Client: A tyrosine on one of the target's helices lies against my nanobody. The target is CIC11C00000002509 from [Candida] intermedia, possibly just one domain of it.

Target: MDAASVRVNSTTLREFAGRIVRVVGKVESFDGASELARLNAGGPVDVLVPPGSHLEEGKIYEIIGKASVSDFKINAYSMLEVSDNTNLDVANKLATYVQKVPELFYST

Starting nanobody: QVQLQESGGGLVQAGGSLRLSCVASGRTSSDDLMVWFRQAPGKERKFVAAINEGGTLYAESVKGRFTISRDNAKNTVHLQMNSLKPEDTAVYYCHSFSDDGSDHYWGKGTQVTVSS

Predicted starting complex, target first:
């Protein structure tokens, strides 16, 4: 997908409230009744998943969704399980540092 | 100040392999985040792969086919590209972020062309 999204983590998410964001994180908990997942992406990030969707605790996902302006939860519309070998430290640094590169498009 | 120089690009048939290198000169650290991006004609630059002391990260479109590695003794980052597809055709750019994120640098790019 070429749609613009901004790579974020827990520490940068608030700056991009209202935007389409992309986060890579490990699921720490998932509550099917509320459809709310808590991910670790340099800290806690809350993700609301579409009805009927399920995220597995302990798995790493790339989430694309809209960051809420009111509570900073991500309303997800794409959830892709990525390899358990995905290095979250690299993902978090990429999310933080790419904001400093004016030549990049947000979908990177 | 850091300067980055890519090499290893070229023309290759689909299914083939290339190995890109990015040599860093100047003040560097093993904690630097080294990143490959690529830009196809008329498209935005897109993330390909990244490496630091903690490990690696890959774009889903290249997992299993591309491998990023670092030789700290030579201040060089490599991108081994296997099972190349025409969709991989792009200018490949090396980029570095200092370990605290305060500085960042681009290379000039190397062209990779995969013919069918």
């Amino acid at each position: 997908m070429d749609a613009a999204s901004v790579r974020v983590n827990s520490t940068t998410l608030r700056e991009f409230a209202g935007r389409i964001v992309r986060v890579v994180g490990k699921v720490e908990s998932f509550d099917g009744a509320s459809e709310l997942a808590r991910l670790n992406a340099g800290g806690p990030v809350d993700v609301l998943v579409p009805p009927g969707s399920h995220l597995e605790e302990g798995k790493i996902y790339e989430i694309i969704g809209k960051a809420s302006v009111s509570d900073f939860k991500i309303n997800a519309y794409s959830m892709l399980e990525v390899s358990d070998n995905t290095n979250l430290d690299v993902a978090n640094k990429l999310a933080t540092y790419v904001q400093k590169v004016p030549e990049l498009f947000y979908s990177t | 100040q850091v300067q980055l120089q890519e090499s290893g690009g070229g023309l290759v048939q689909a299914g083939g392999s290339l190995r890109l290198s990015c040599v860093a000169s100047g003040r560097t650290s093993s904690d630097d985040l080294m990143v490959w991006f690529r830009q196809a004609p008329g498209k935005e630059r897109k993330f390909v792969a990244a490496i630091n002391e903690g490990g690696t990260l890959y774009a889903e479109s290249v997992k299993g086919r591309f491998t990023i590695s670092r030789d700290n003794a030579k201040n060089t980052v490599h991108l081994q590209m296997n099972s190349l597809k025409p969709e991989d055709t792009a200018v490949y750019y090396c980029h570095s972020f200092s370990d605290d994120g305060s500085d960042h640098y681009w290379g000039k790019g190397t062209q990779v062309t995969v013919s069918s």

Consultant: That is Y97, numbering each chain sequentially rather than by an antibody scheme. The binder's L33 and F97 rest against it, while CDR2 meets the target's N87, D89, V90 and A91. These structures and binding effects are computed, so treat them as plausible estimates rather than measurements.

Client: What do S98->R and D100->P do in CDR3?

Consultant: Predicted binding is reduced. Both original residues only graze the target's Y97, and the variant has no reliable pose. Proline may restrict the loop, or arginine may suit the nearby target K100 poorly.

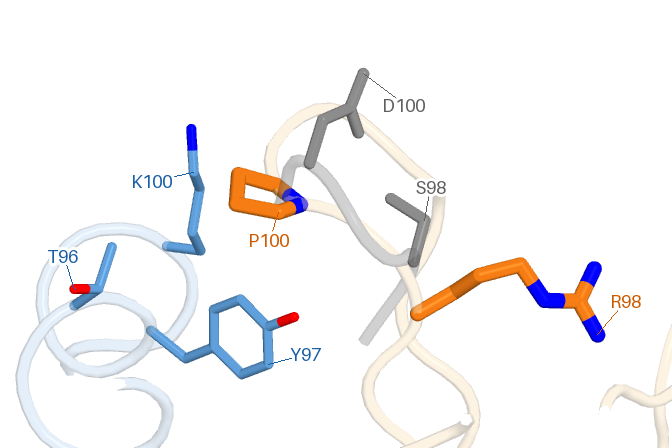
S98->R and D100->P near the target's Y97 and K100, with old side chains gray, new ones orange and target residues blue. Only one of the repeated predictions is pictured each time, with dashes for its possible hydrogen bonds; a bond that most other predictions lack is treated as absent in the text.

Client: And F97->L with G101->F, in the same loop?

Consultant: This pair is predicted to diminish binding. The binder's F97 lies against the target's Y97 and V98, and G101 makes a backbone hydrogen bond to target K100. No convincing pose remains, perhaps because the ring or glycine's flexibility is missed.

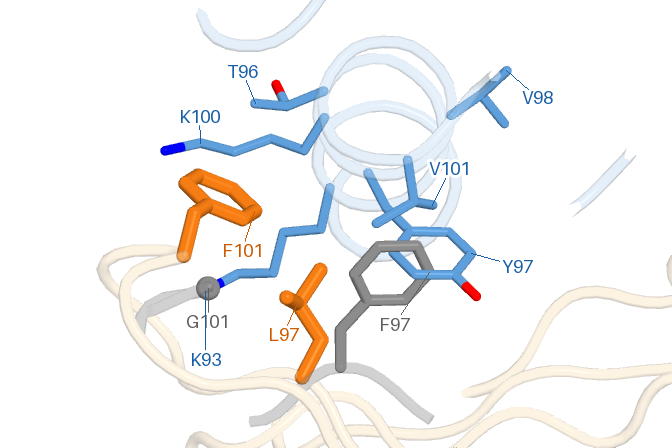
F97->L and G101->F beside the target's Y97, V98 and K100.

Client: What about F97->V with H104->E?

Consultant: Predicted binding is greatly reduced, and the binder cannot be placed with confidence. Its H104 originally covers the target's V101, so both substitutions remove rings from a nonpolar surface, where a charge probably fits badly.

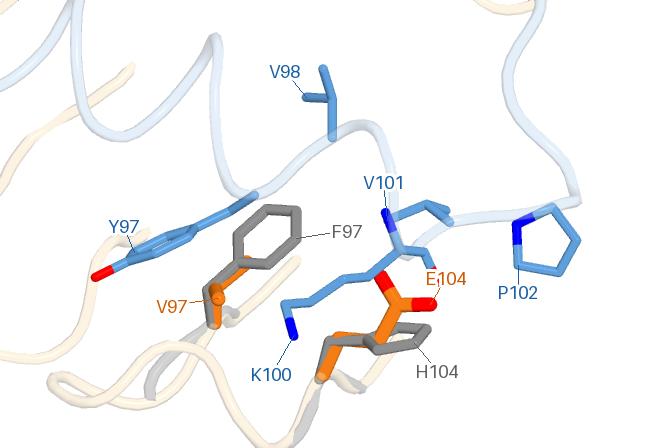
F97->V and H104->E, overlaid on the earlier pose, near the target's Y97, V98 and V101.

Client: Suppose F97->V comes with H104->P instead?

Consultant: Predicted binding is reduced, though less severely, and the pose is again uncertain. Only position 104 distinguishes these two variants, suggesting that proline is less costly than glutamate near the target's V101.

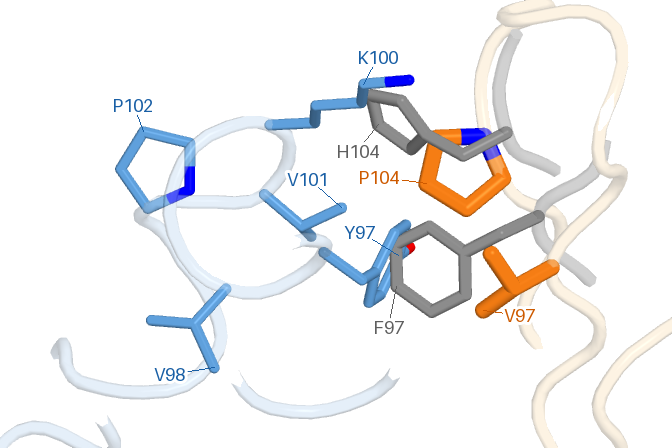
F97->V and H104->P beside the target's Y97, V98 and V101.

Client: In CDR2, how does N52->F fare?

Consultant: It is predicted to diminish binding sharply. The binder's N52 hydrogen-bonds to the target's D89, which phenylalanine's side chain cannot do. That loss, or the added bulk, may be why no dependable pose emerges.

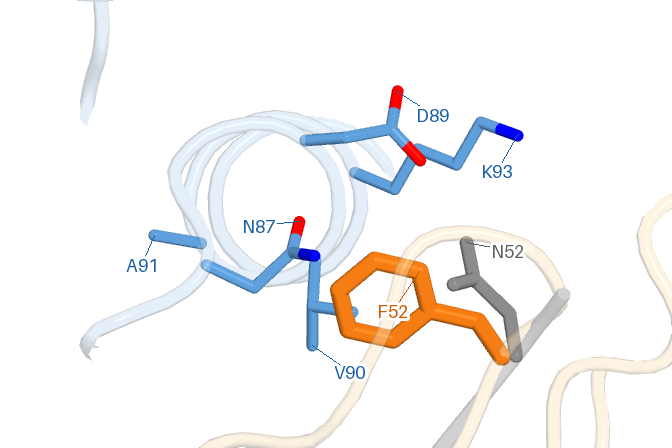
N52->F, overlaid on the earlier pose, near the target's D89, V90 and K93.

Client: And G54->K, two residues along?

Consultant: Predicted binding is improved, making this the best design so far. Lysine keeps glycine's backbone hydrogen bond to the target's N87 and adds contact with D89. A positive side chain plausibly suits that acidic neighbour.

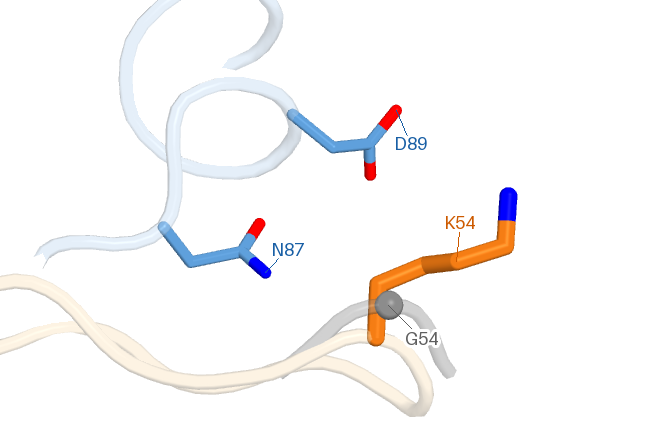
G54->K beside the target's N87 and D89.

Client: On that design, what do G55->D and L57->Y do?

Consultant: Predicted binding is heavily reduced, with no trustworthy pose. The binder's G55 skims the target's N87 and V90, while L57 sits on V90 and A91. Aspartate could crowd the loop, or tyrosine could bury its hydroxyl unfavorably.

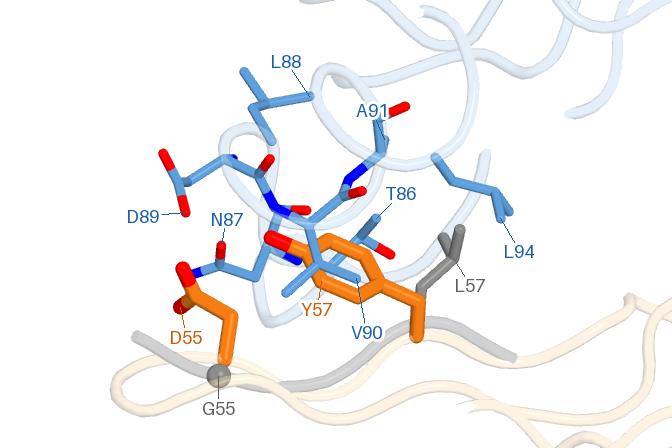
G55->D and L57->Y, overlaid on the earlier pose, near the target's N87, V90 and A91.

Client: How about T28->I in CDR1 with L57->F?

Consultant: The pair is predicted to boost binding, and both carry forward in the best design so far. Position 28 makes no lasting contact either way. F57 keeps the target's V90 and A91 and also reaches V24, T86 and L94, while the binder's K54 gains a salt bridge to D89. Fuller coverage of this largely hydrophobic patch is the likely reason, though T28->I may contribute.

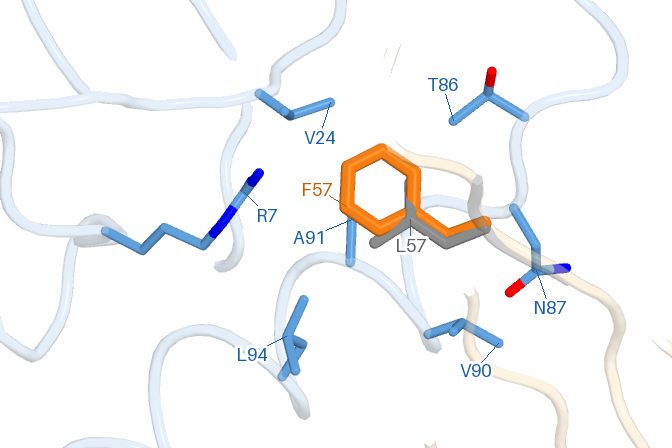
L57->F among the target's V24, T86, V90, A91 and L94.

Client: What happens with G55->W alone?

Consultant: Predicted binding is much reduced, and the pose becomes unreliable. As with the aspartate variant, I suspect the loop needs glycine's small size or backbone freedom beside the target's N87 and V90.

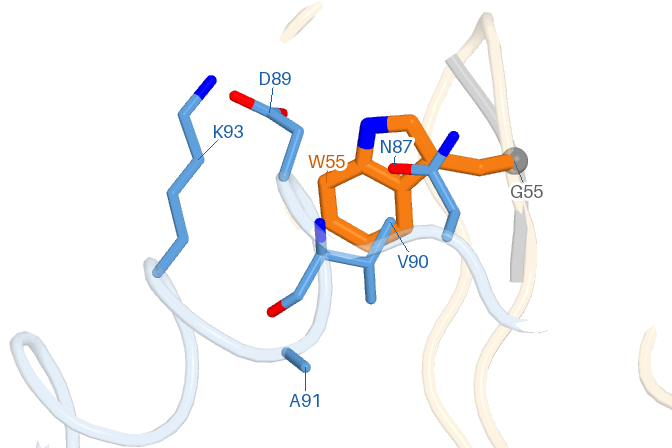
G55->W, overlaid on the earlier pose, near the target's N87 and V90.

Client: And L33->F in CDR1?

Consultant: This substitution is predicted to diminish binding greatly. Leucine nestles against the target's K93, L94 and Y97, whereas phenylalanine yields no credible pose. Both are hydrophobic, so shape probably matters here.

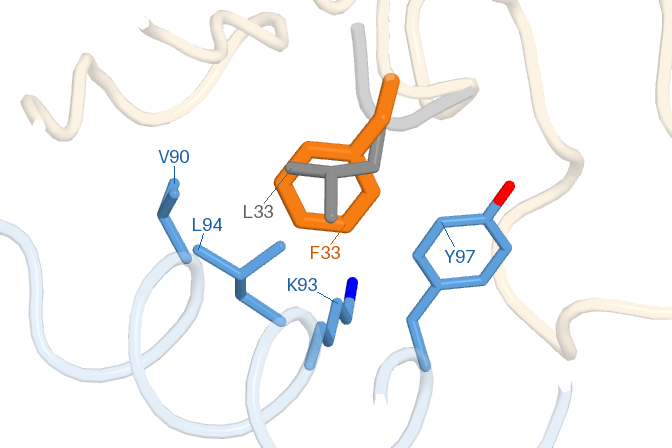
L33->F beside the target's K93, L94 and Y97.

Client: What about K54->S with F57->L?

Consultant: Predicted binding is reduced. Serine keeps the backbone bond to the target's N87 but trades the D89 salt bridge for a hydrogen bond. Leucine touches only V90 and A91, and the binder's T56 loses its backbone bond to N87. Together these losses seem to outweigh removing a positive charge near the target's K93.

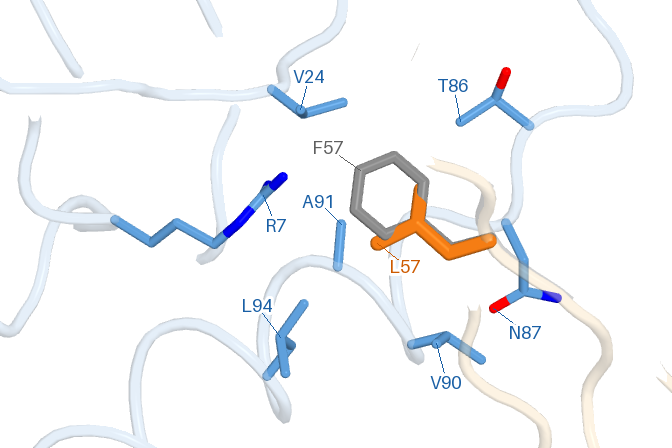
F57->L among the target's V24, T86, V90, A91 and L94.

Client: How do L33->E and G101->D fare?

Consultant: They are predicted to diminish binding, and the binder adopts another pose. Position 33 leaves the target's K93, L94 and Y97, instead forming a salt bridge with K66 and a hydrogen bond with Y77. Position 101 loses its light touch on the target's Y97 and K100. Glutamate may be too polar for leucine's old pocket.

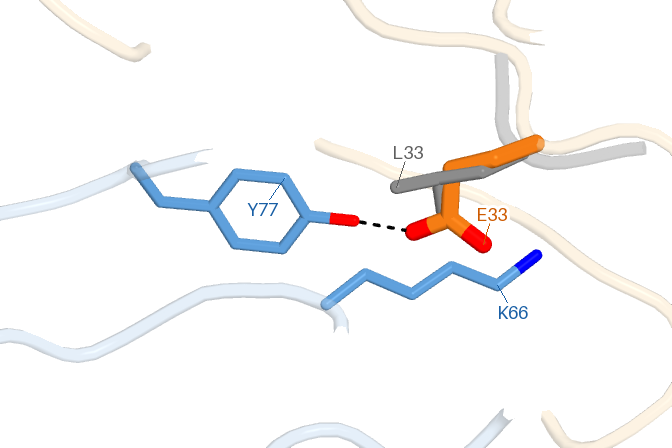
L33->E near the target's K66 and Y77, with the old binder overlaid on the new pose.

Client: And N52->V with D100->Y?

Consultant: Predicted binding is strongly reduced. Valine loses the hydrogen bond to the target's D89, and the binder's K54 lets go of both N87 and D89. Position 100 merely shifts from brushing the target's Y97 to brushing K100. The binder's F97 gains contact with L104 and its D99 a hydrogen bond to Y97, apparently too little to compensate. As with phenylalanine at 52, the missing amide may be the problem.

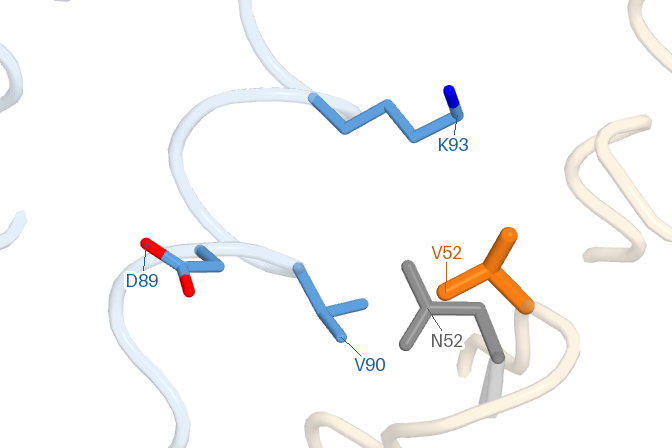
N52->V near the target's D89, V90 and K93.

Client: What if K54->G and F57->L restore the starting residues?

Consultant: Predicted binding is greatly reduced, with no settled pose. The D89 salt bridge and the ring's broad coverage of the target both go. Serine at 54 costs less in the same background, possibly because it still hydrogen-bonds to D89.

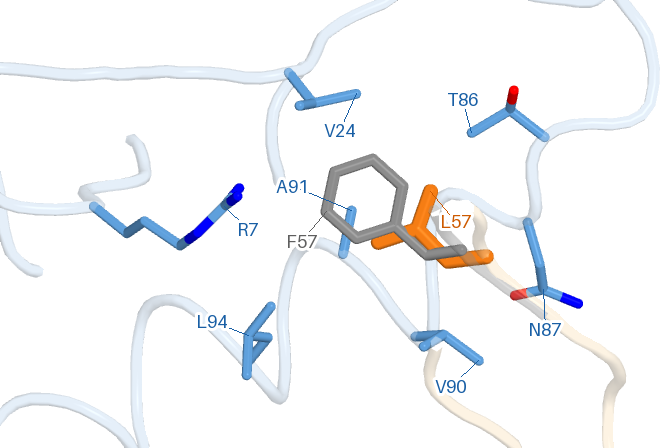
F57->L beside the target's V24, V90 and L94.

Client: And F57->L with F97->M?

Consultant: These are predicted to diminish binding markedly, leaving the binder's placement uncertain. One ring covers the target's patch around V90, and the other now rests on Y97 and V101. Flexible aliphatic chains probably fill those surfaces less well, though neither substitution is isolated.

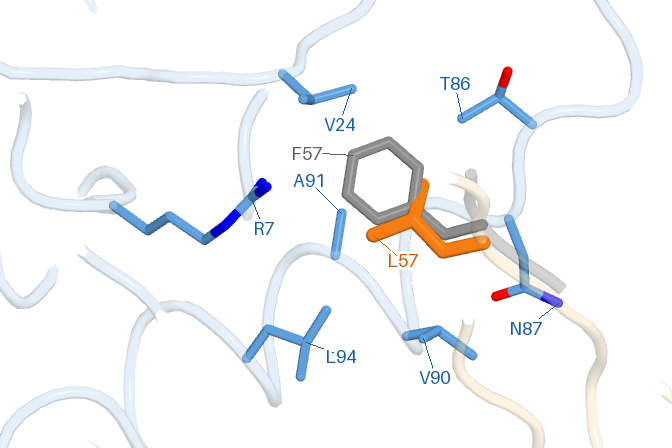
F57->L near the target's T86, V90 and A91.

Client: What do I51->M in CDR2 and D103->E in CDR3 do?

Consultant: Predicted binding is improved, so both join the best design so far. Position 51 only grazes the target's V90 before and after, and 103 holds no steady contact. The contacts do not explain this gain.

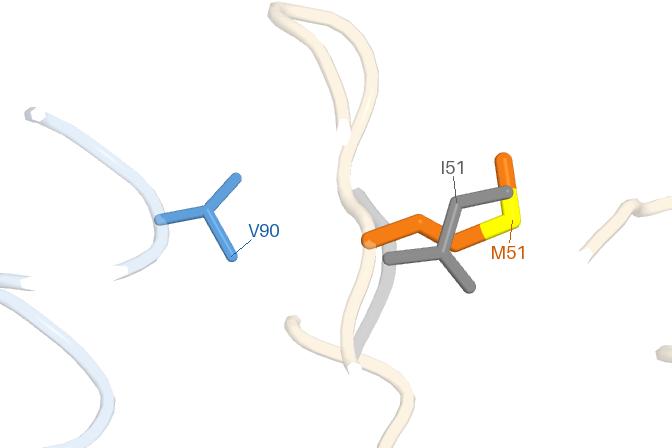
I51->M near the target's V90.

Client: Which design comes out best overall?

Consultant: That last variant, carrying T28->I, I51->M, G54->K, L57->F and D103->E. Its predicted binding is much improved over the start, with moderate confidence in the modelled interface.

Final nanobody: QVQLQESGGGLVQAGGSLRLSCVASGRISSDDLMVWFRQAPGKERKFVAAMNEKGTFYAESVKGRFTISRDNAKNTVHLQMNSLKPEDTAVYYCHSFSDDGSEHYWGKGTQVTVSS

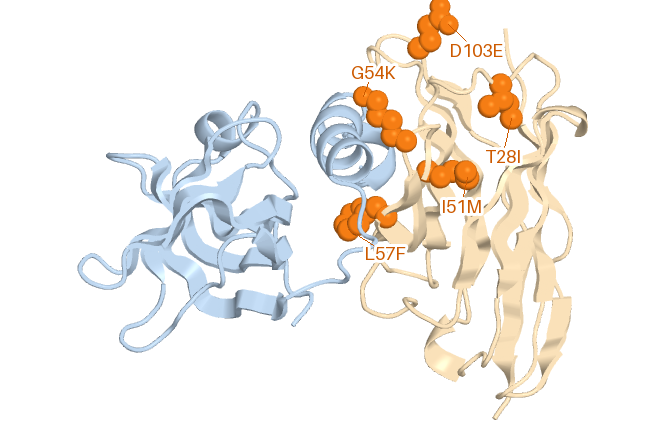
The final complex, with the target pale blue, the binder pale orange and side chains that differ from the start as orange spheres.

Client: So what does this target want from a binder?

Consultant: The predictions favor hydrophobic coverage of its helical face, edged by polar bonds. On the binder, that means leucine at 33 against the target's L94 and Y97, phenylalanine at 57 over V24, V90 and L94, and probably rings at 97 and 104 beside V101. Framework V35 and F47 also cover L94. In CDR2, they favor N52 and a positive K54 facing the target's D89, glycine at 55, and backbone bonds from 54 and 56 to N87.

They disfavor nonpolar replacements at 52, bulk at 55 and an aromatic at 33. On the weaker evidence of paired substitutions, they also argue against acids at 33, 55 or 104 and against giving up either phenylalanine at 57 or 97.